The problem at this site is to pair with an exposed target strand whose side chains alternate between greasy and polar. A binder has to match its backbone hydrogen bonds, cover hydrophobic and aromatic groups, and accommodate charges of both signs. The target is a DUF2712 domain-containing protein from Lacticaseibacillus mingshuiensis, and the binder is a 63-residue minibinder. Every structure here, and every gain, loss or tie, is a computational estimate rather than a measurement.

Target: MIFGALFAGAIAIQEVATPVSAFTDYTIGVPATTKTAKPNSKDLNNPEMVSNPARSFAVCVLMTTEGSGKGTITTLWMEYQNATINTSYGANVKQSNEIEYQLRAHKNQGLIKGTWHNVTAENNNYSAKAFVAKGWWSADNSK

Starting design: MIDLRVIIKLPDDIGEPPRGLVIDPALVPPDKDEQPVKVTALARDKSGKLREATFNVILERVD

The predicted pose of the binder on its target:
């Protein structure tokens, strides 16, 4: 059984997760930017269904091909599967020595239980060059 | 719903981050920008054995 709950104030509550639950992998070739364009790309191979639309999109960046010491910033969000309609706000994730998840709210259409989504990324880096980003994500922070 | 950054510091004897962490955004009090918490989750140690580990986690509000 996968369960997680933390209480503020009186007691720090530990959560015991079962070993079979995990966020979904992604791999995205993040395109280069230009003065006039910030294109994006998505992971078409690892869609997720929203089971609990009251929860958030959750995402981390575990590695990029630029390496951990560069402070690489990747912007990630959800879109409906096979569409270009955003279903979450964007997470600007900086690659660092620590593991950083960001939780971002769903947008309008992301509130519909049972819909499928892709994770999409764009370059928000100092360098305009393309890179590959890998990490983990959940459409509703429920794994 | 509060947007959060969740920063996880690995204990020295743990070989991987927790691969999924359900966090209640209400844990950050309304008058604070961040809240340290402790979270227990399954993770592999550096010898490869799966066990419960406690992680120091910082929850931060995101603009």
């Amino acid at each position: 059984m996968i369960f997680g709950a933390l209480f503020a104030g009186a007691i720090a509550i530990q959560e015991v997760a079962t070993p079979v639950s995990a966020f979904t992998d992604y791999t995205i070739g993040v395109p280069a930017t230009t003065k006039t364009a910030k294109p994006n790309s998505k992971d078409l191979n690892n869609p997720e269904m929203v089971s609990n639309p009251a929860r958030s999109f959750a995402v981390c960046v575990l590695m990029t091909t630029e390496g951990s010491g560069k402070g690489t910033i990747t912007t990630l969000w959800m879109e409906y599967q096979n569409a270009t309609i955003n279903t979450s706000y964007g997470a600007n994730v900086k690659q660092s020595n620590e593991i950083e998840y960001q939780l971002r709210a769903h947008k309008n259409q992301g509130l519909i239980k049972g819909t499928w989504h892709n994770v999409t990324a764009e370059n928000n880096n100092y360098s305009a060059k393309a890179f590959v980003a890998k990490g983990w994500w959940s459409a509703d922070n429920s794994k | 719903m509060i947007d959060l950054r969740v920063i996880i510091k690995l204990p020295d004897d743990i070989g991987e981050p927790p691969r999924g962490l359900v966090i209640d955004p209400a844990l950050v009090p309304p008058d604070k920008d961040e809240q340290p918490v402790k979270v227990t989750a399954l993770a592999r140690d550096k010898s490869g054995k799966l066990r419960e580990a406690t992680f120091n986690v910082i929850l931060e509000r995101v603009d």

In the starting model, binder Leu4, Val6 and Ile8 pair through their backbones with target Leu103, Tyr101 and Ile99. Binder Asp3 and Arg5 form salt bridges with target Arg104 and Glu100, and the binder loop carrying Pro17 and Arg19 rests on target Trp136.

When you put G20S and D24E into the binder, predicted affinity holds. Loop position 20 only grazes target Phe23 as either glycine or serine, and neither acid at 24 finds a steady partner. The pose shifts, and the starting design stays.

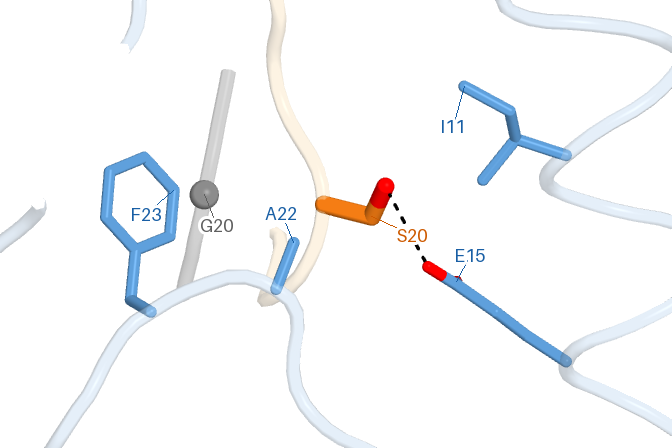
G20S near target Glu15, Ala22 and Phe23, with the old binder overlaid on the new pose; old side chains are gray, new ones orange and target residues blue. Only one of the repeated predictions is pictured each time, with dashes for its possible hydrogen bonds; some don't hold up in repeat predictions, and the text doesn't count them.

Given L4K and L27M, the candidate is expected to fall short of the best design so far. Binder Leu4 pairs with and packs against target Leu103, while Leu27 has no steady contact. The variant has no reliable pose, possibly because lysine brings charge to a hydrophobic contact.

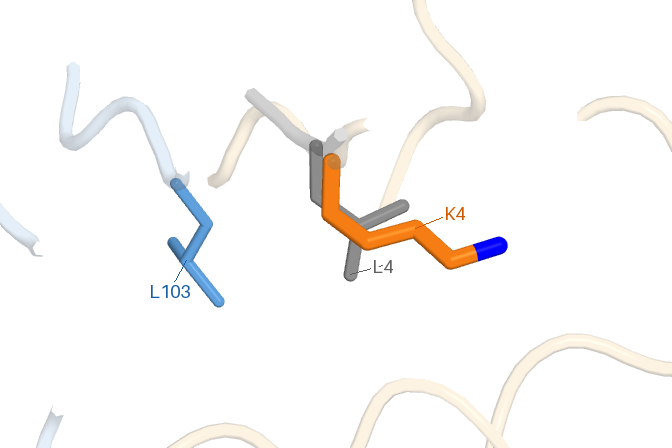
L4K beside target Leu103.

The V37I variant is predicted to bind about as well as the best design so far. In the binder's third strand, the larger isoleucine reaches target Ala12, where valine had no steady contact. The pose shifts without benefit, and valine stays.

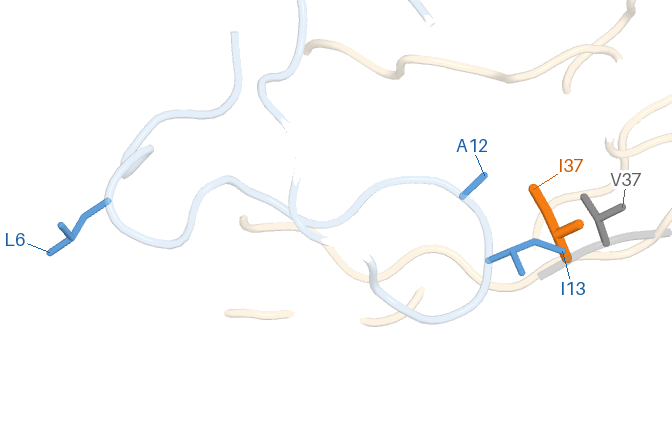
V37I with target Leu6, Ala12 and Ile13.

With L27M and L50I, computed affinity is about unchanged, and neither is kept. Binder Met27 now brushes target Ala5 and Gln14, while position 50, in the fourth strand, remains without steady contact. Tolerance of methionine here points toward L4K as the earlier liability.

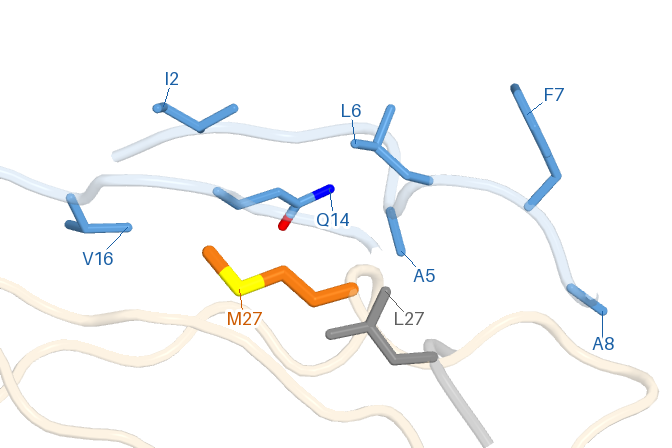
L27M with target Ala5, Gln14 and Val16.

Given R19A and I23L, the candidate is expected to equal the best design so far, and it is not adopted. Binder Arg19 hydrogen-bonds to the backbone of target Phe23, forms a salt bridge with Asp25 and packs on Trp136. Ala19 instead makes a backbone hydrogen bond to target Gln14, and Leu23 loses isoleucine's faint contacts with target Leu103 and Asn141. The pose is different, so this tie says little about whether the original arrangement can spare arginine.

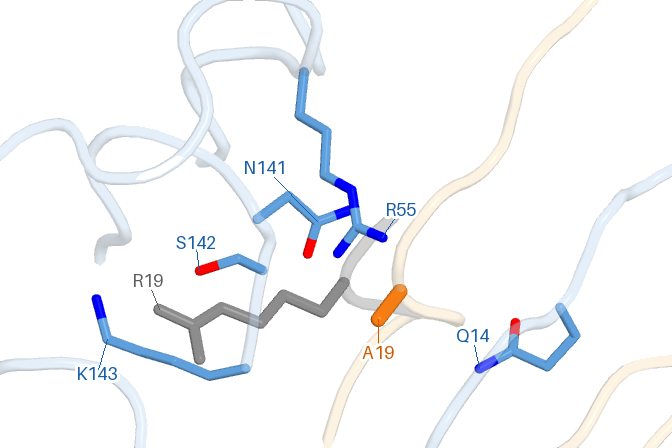
R19A with target Gln14, Arg55 and Asn141, the old binder overlaid on the new pose.

The R19I variant is predicted to bind less avidly than the best design so far. Branched, uncharged isoleucine cannot reproduce the salt bridge to target Asp25 and, unlike the alanine candidate, this one settles into no convincing pose.

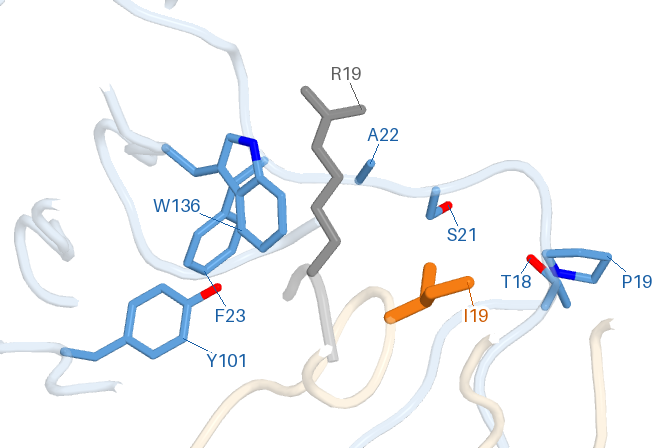
R19I overlaid on the earlier pose, with target Phe23, Tyr101 and Trp136.

When you put in R19M and D24E, predicted affinity falls and the placement becomes uncertain. Methionine has much of arginine's length but no charge for target Asp25. Since D24E was tolerated alongside G20S, position 19 is the likelier cause.

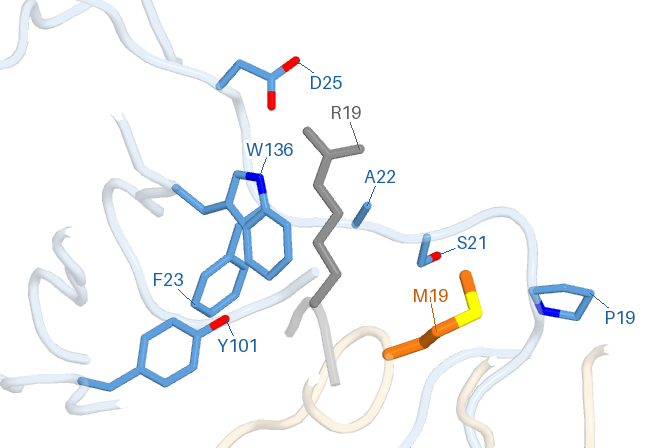
R19M overlaid on the earlier pose, with target Phe23, Asp25 and Trp136.

Given A41D, the candidate is expected to bind more weakly than the best design so far. Binder Ala41, in the third strand, has no steady target contact to lose, yet no dependable pose emerges. Aspartate favors strands poorly and may disturb the binder's fold.

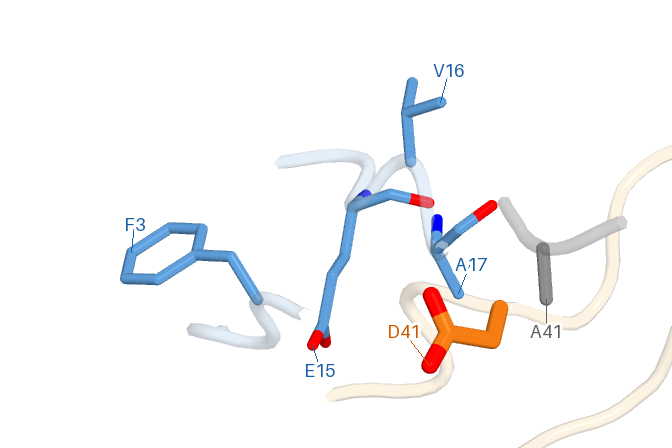
A41D overlaid on the earlier pose, with target Glu15, Val16 and Ala17.

The variant with L21I and V28L is predicted to bind more avidly, and it becomes the best design so far. In the second strand, binder Ile21 adds a light touch on target Tyr101 to leucine's faint contacts with Phe23 and Asn141. Loop position 28 still has no steady partner. As the pose shifts, binder Ile2 gains a backbone hydrogen bond to target Ser56, and binder Arg5 stops packing on target Glu100 but keeps the salt bridge. Both mutations carry forward, with their shares of the gain unresolved.

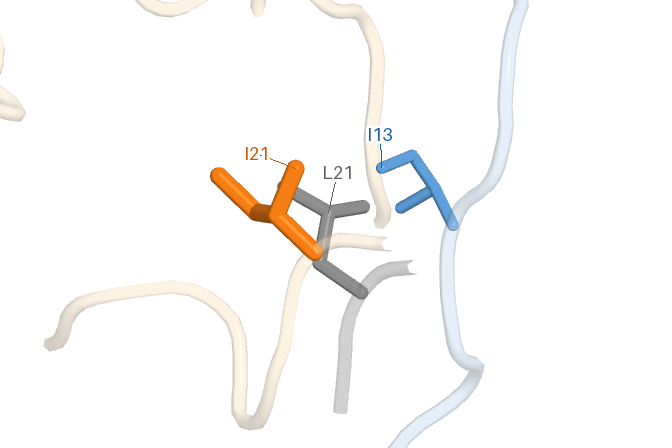
L21I with target Ile13.

Adding L4M and R19Q lowers predicted affinity and leaves no trustworthy pose. Methionine reshapes the contact with target Leu103, while neutral glutamine replaces an arginine that engages target Asp25, Tyr101 and Trp136. Either could be responsible.

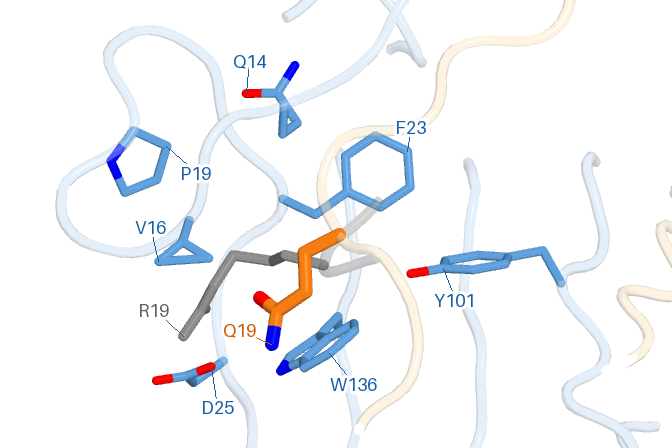
R19Q overlaid on the earlier pose, with target Asp25, Tyr101 and Trp136.

Given R5M and L42Y, the candidate is expected to fall far short of the best design so far. Binder Arg5 packs on target Gln102 and forms a salt bridge with Glu100 that methionine cannot make. Leu42 has no steady target contact, but tyrosine could disturb the third strand. With no reliable pose, both explanations remain open.

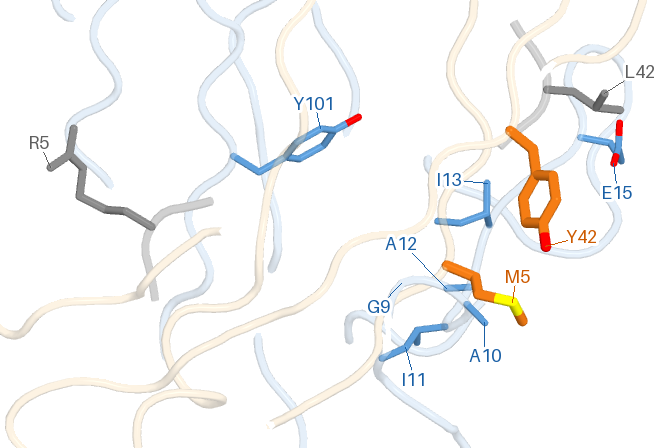
R5M and L42Y overlaid on the earlier pose, with target Ile13, Glu15 and Tyr101.

The variant with I8E and V37T is predicted to bind much less avidly and has no well-defined pose. Binder Ile8 pairs with target Ile99 and packs on Tyr101, while Val37 only skims target Phe7. Both positions become more polar, and a carboxylate against the tyrosine ring is a plausible, though unisolated, cost.

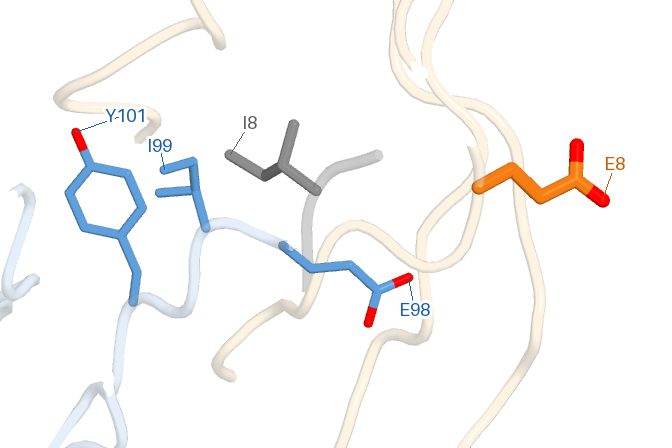
I8E overlaid on the earlier pose, with target Glu98, Ile99 and Tyr101.

When you put in P29F, predicted affinity rises sharply, making this the best design so far. Neither residue at this loop position steadily touches the target. Elsewhere, binder Met1 gains backbone pairing with target Ala54 and packing on Leu111, and binder Ile2 packs on target Leu103. Binder Ile7 and Val62 lose their packing on target Glu100 and Arg104, respectively. Removing proline's constraint may let the binder seat differently, but local contacts do not explain the gain.

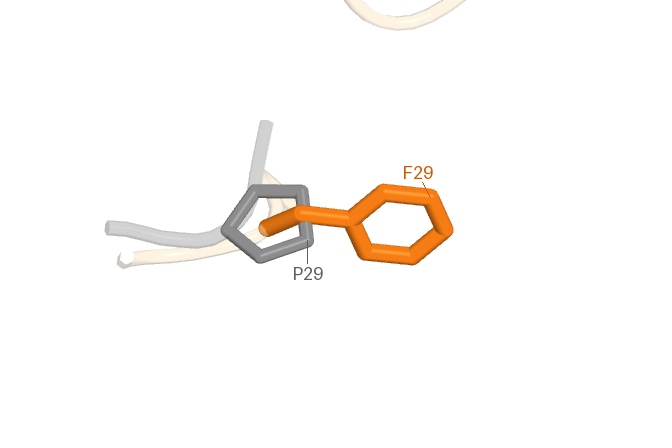
P29F, the old binder overlaid on the new pose, with no target residue close enough to draw.

Given L42V and L50F, the candidate is expected to bind far more weakly than the best design so far. Neither binder leucine has a steady target contact, so the interface does not explain why the pose becomes uncertain.

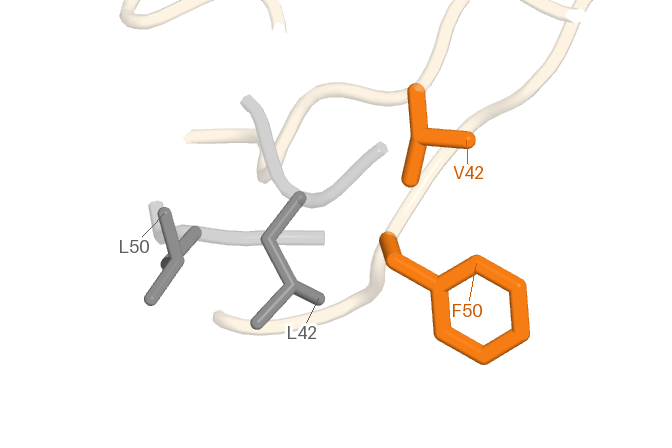
L42V and L50F overlaid on the earlier pose, with no target residue close enough to draw.

The variant with L50F alone is also predicted to bind much less avidly, again without a reliable pose. This mutation therefore suffices for a large loss. Isoleucine was tolerated here in an earlier background, so the aromatic ring may be too bulky for the binder's own packing.

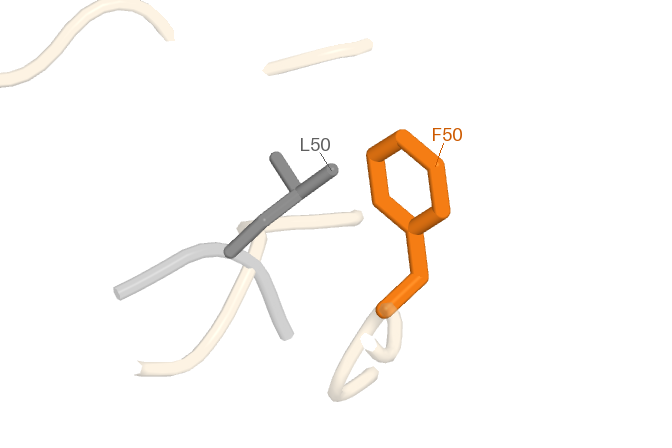
L50F overlaid on the earlier pose, with no target residue close enough to draw.

With P25Q and L42V, computed affinity drops steeply. Binder loop position 25 trades a faint contact with target Arg55 for one with Leu103, and position 42 still has no steady partner. Binder Met1 loses its hold on target Ala54, His106 and Leu111, which may account for the drop, though neither mutation is isolated.

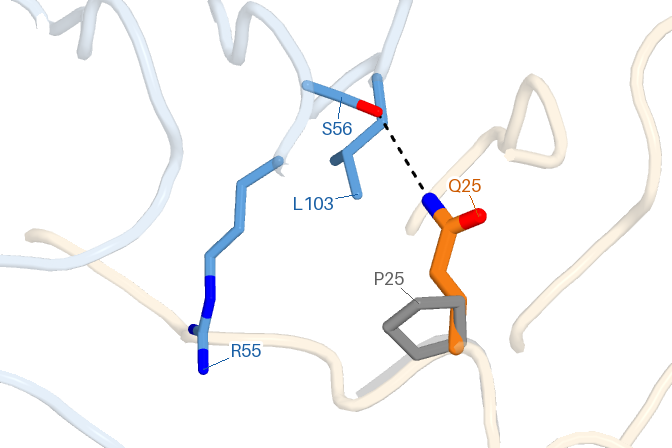
P25Q with target Arg55, Ser56 and Leu103.

Given V39A, the candidate is expected to fall well below the best design so far. Binder Val39, in the third strand, packs on target Ala17 and Pro19, and the shorter alanine loses both. Binder Met1 gains target Ser56 but again leaves Ala54, His106 and Leu111, suggesting that this small hydrophobic contact helps position the whole binder.

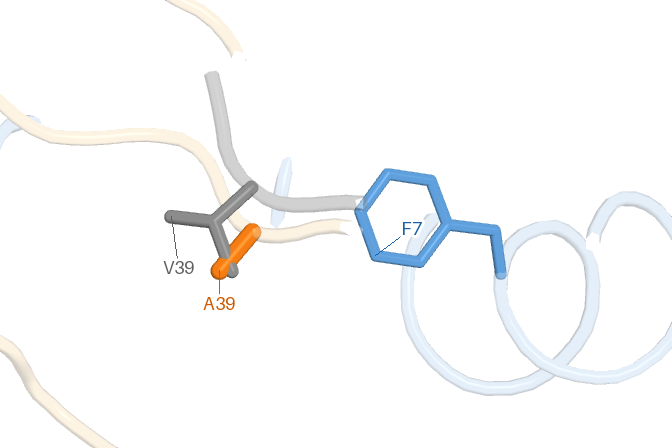
V39A with target Phe7, the old binder overlaid on the new pose.

The best design overall carries L21I, V28L and P29F, and it is predicted to bind far better than the start, with a confidently modelled interface.

Final design: MIDLRVIIKLPDDIGEPPRGIVIDPALLFPDKDEQPVKVTALARDKSGKLREATFNVILERVD

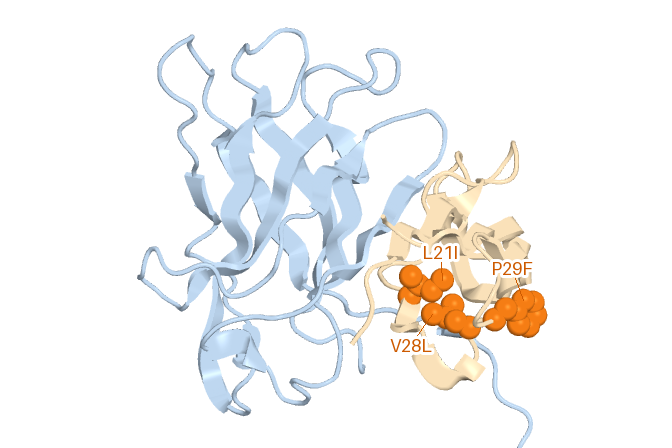
The final complex, with the target pale blue, the binder pale orange and the side chains that differ from the start as orange spheres.

For this target, the predictions favor a binder strand paired along target Ile99 to Leu103, with hydrophobic Leu4, Val6 and Ile8 covering target Leu103 and Tyr101. Binder Asp3 and Arg5 complement target Arg104 and Glu100, while Met1 reaches target Ala54, His106 and Leu111. Binder Pro17 covers target Leu62, Ile99 and Trp136, and arginine at 19 suits this pose by joining a salt bridge to target Asp25 with packing on Trp136.

On the second contact surface, the models favor aliphatic side chains. Binder Ile21, Ile23, Leu27, Leu28, Val37 and Val39 lie against the target stretch from Gln14 to Pro19. Away from the target, phenylalanine is preferred to proline at binder position 29.

The predictions argue against isoleucine at binder position 19, alanine at 39, aspartate at 41 and phenylalanine at 50. Less certainly, since these mutations came in pairs, they discourage charge at 4 or 8 and loss of the positive charge at 5.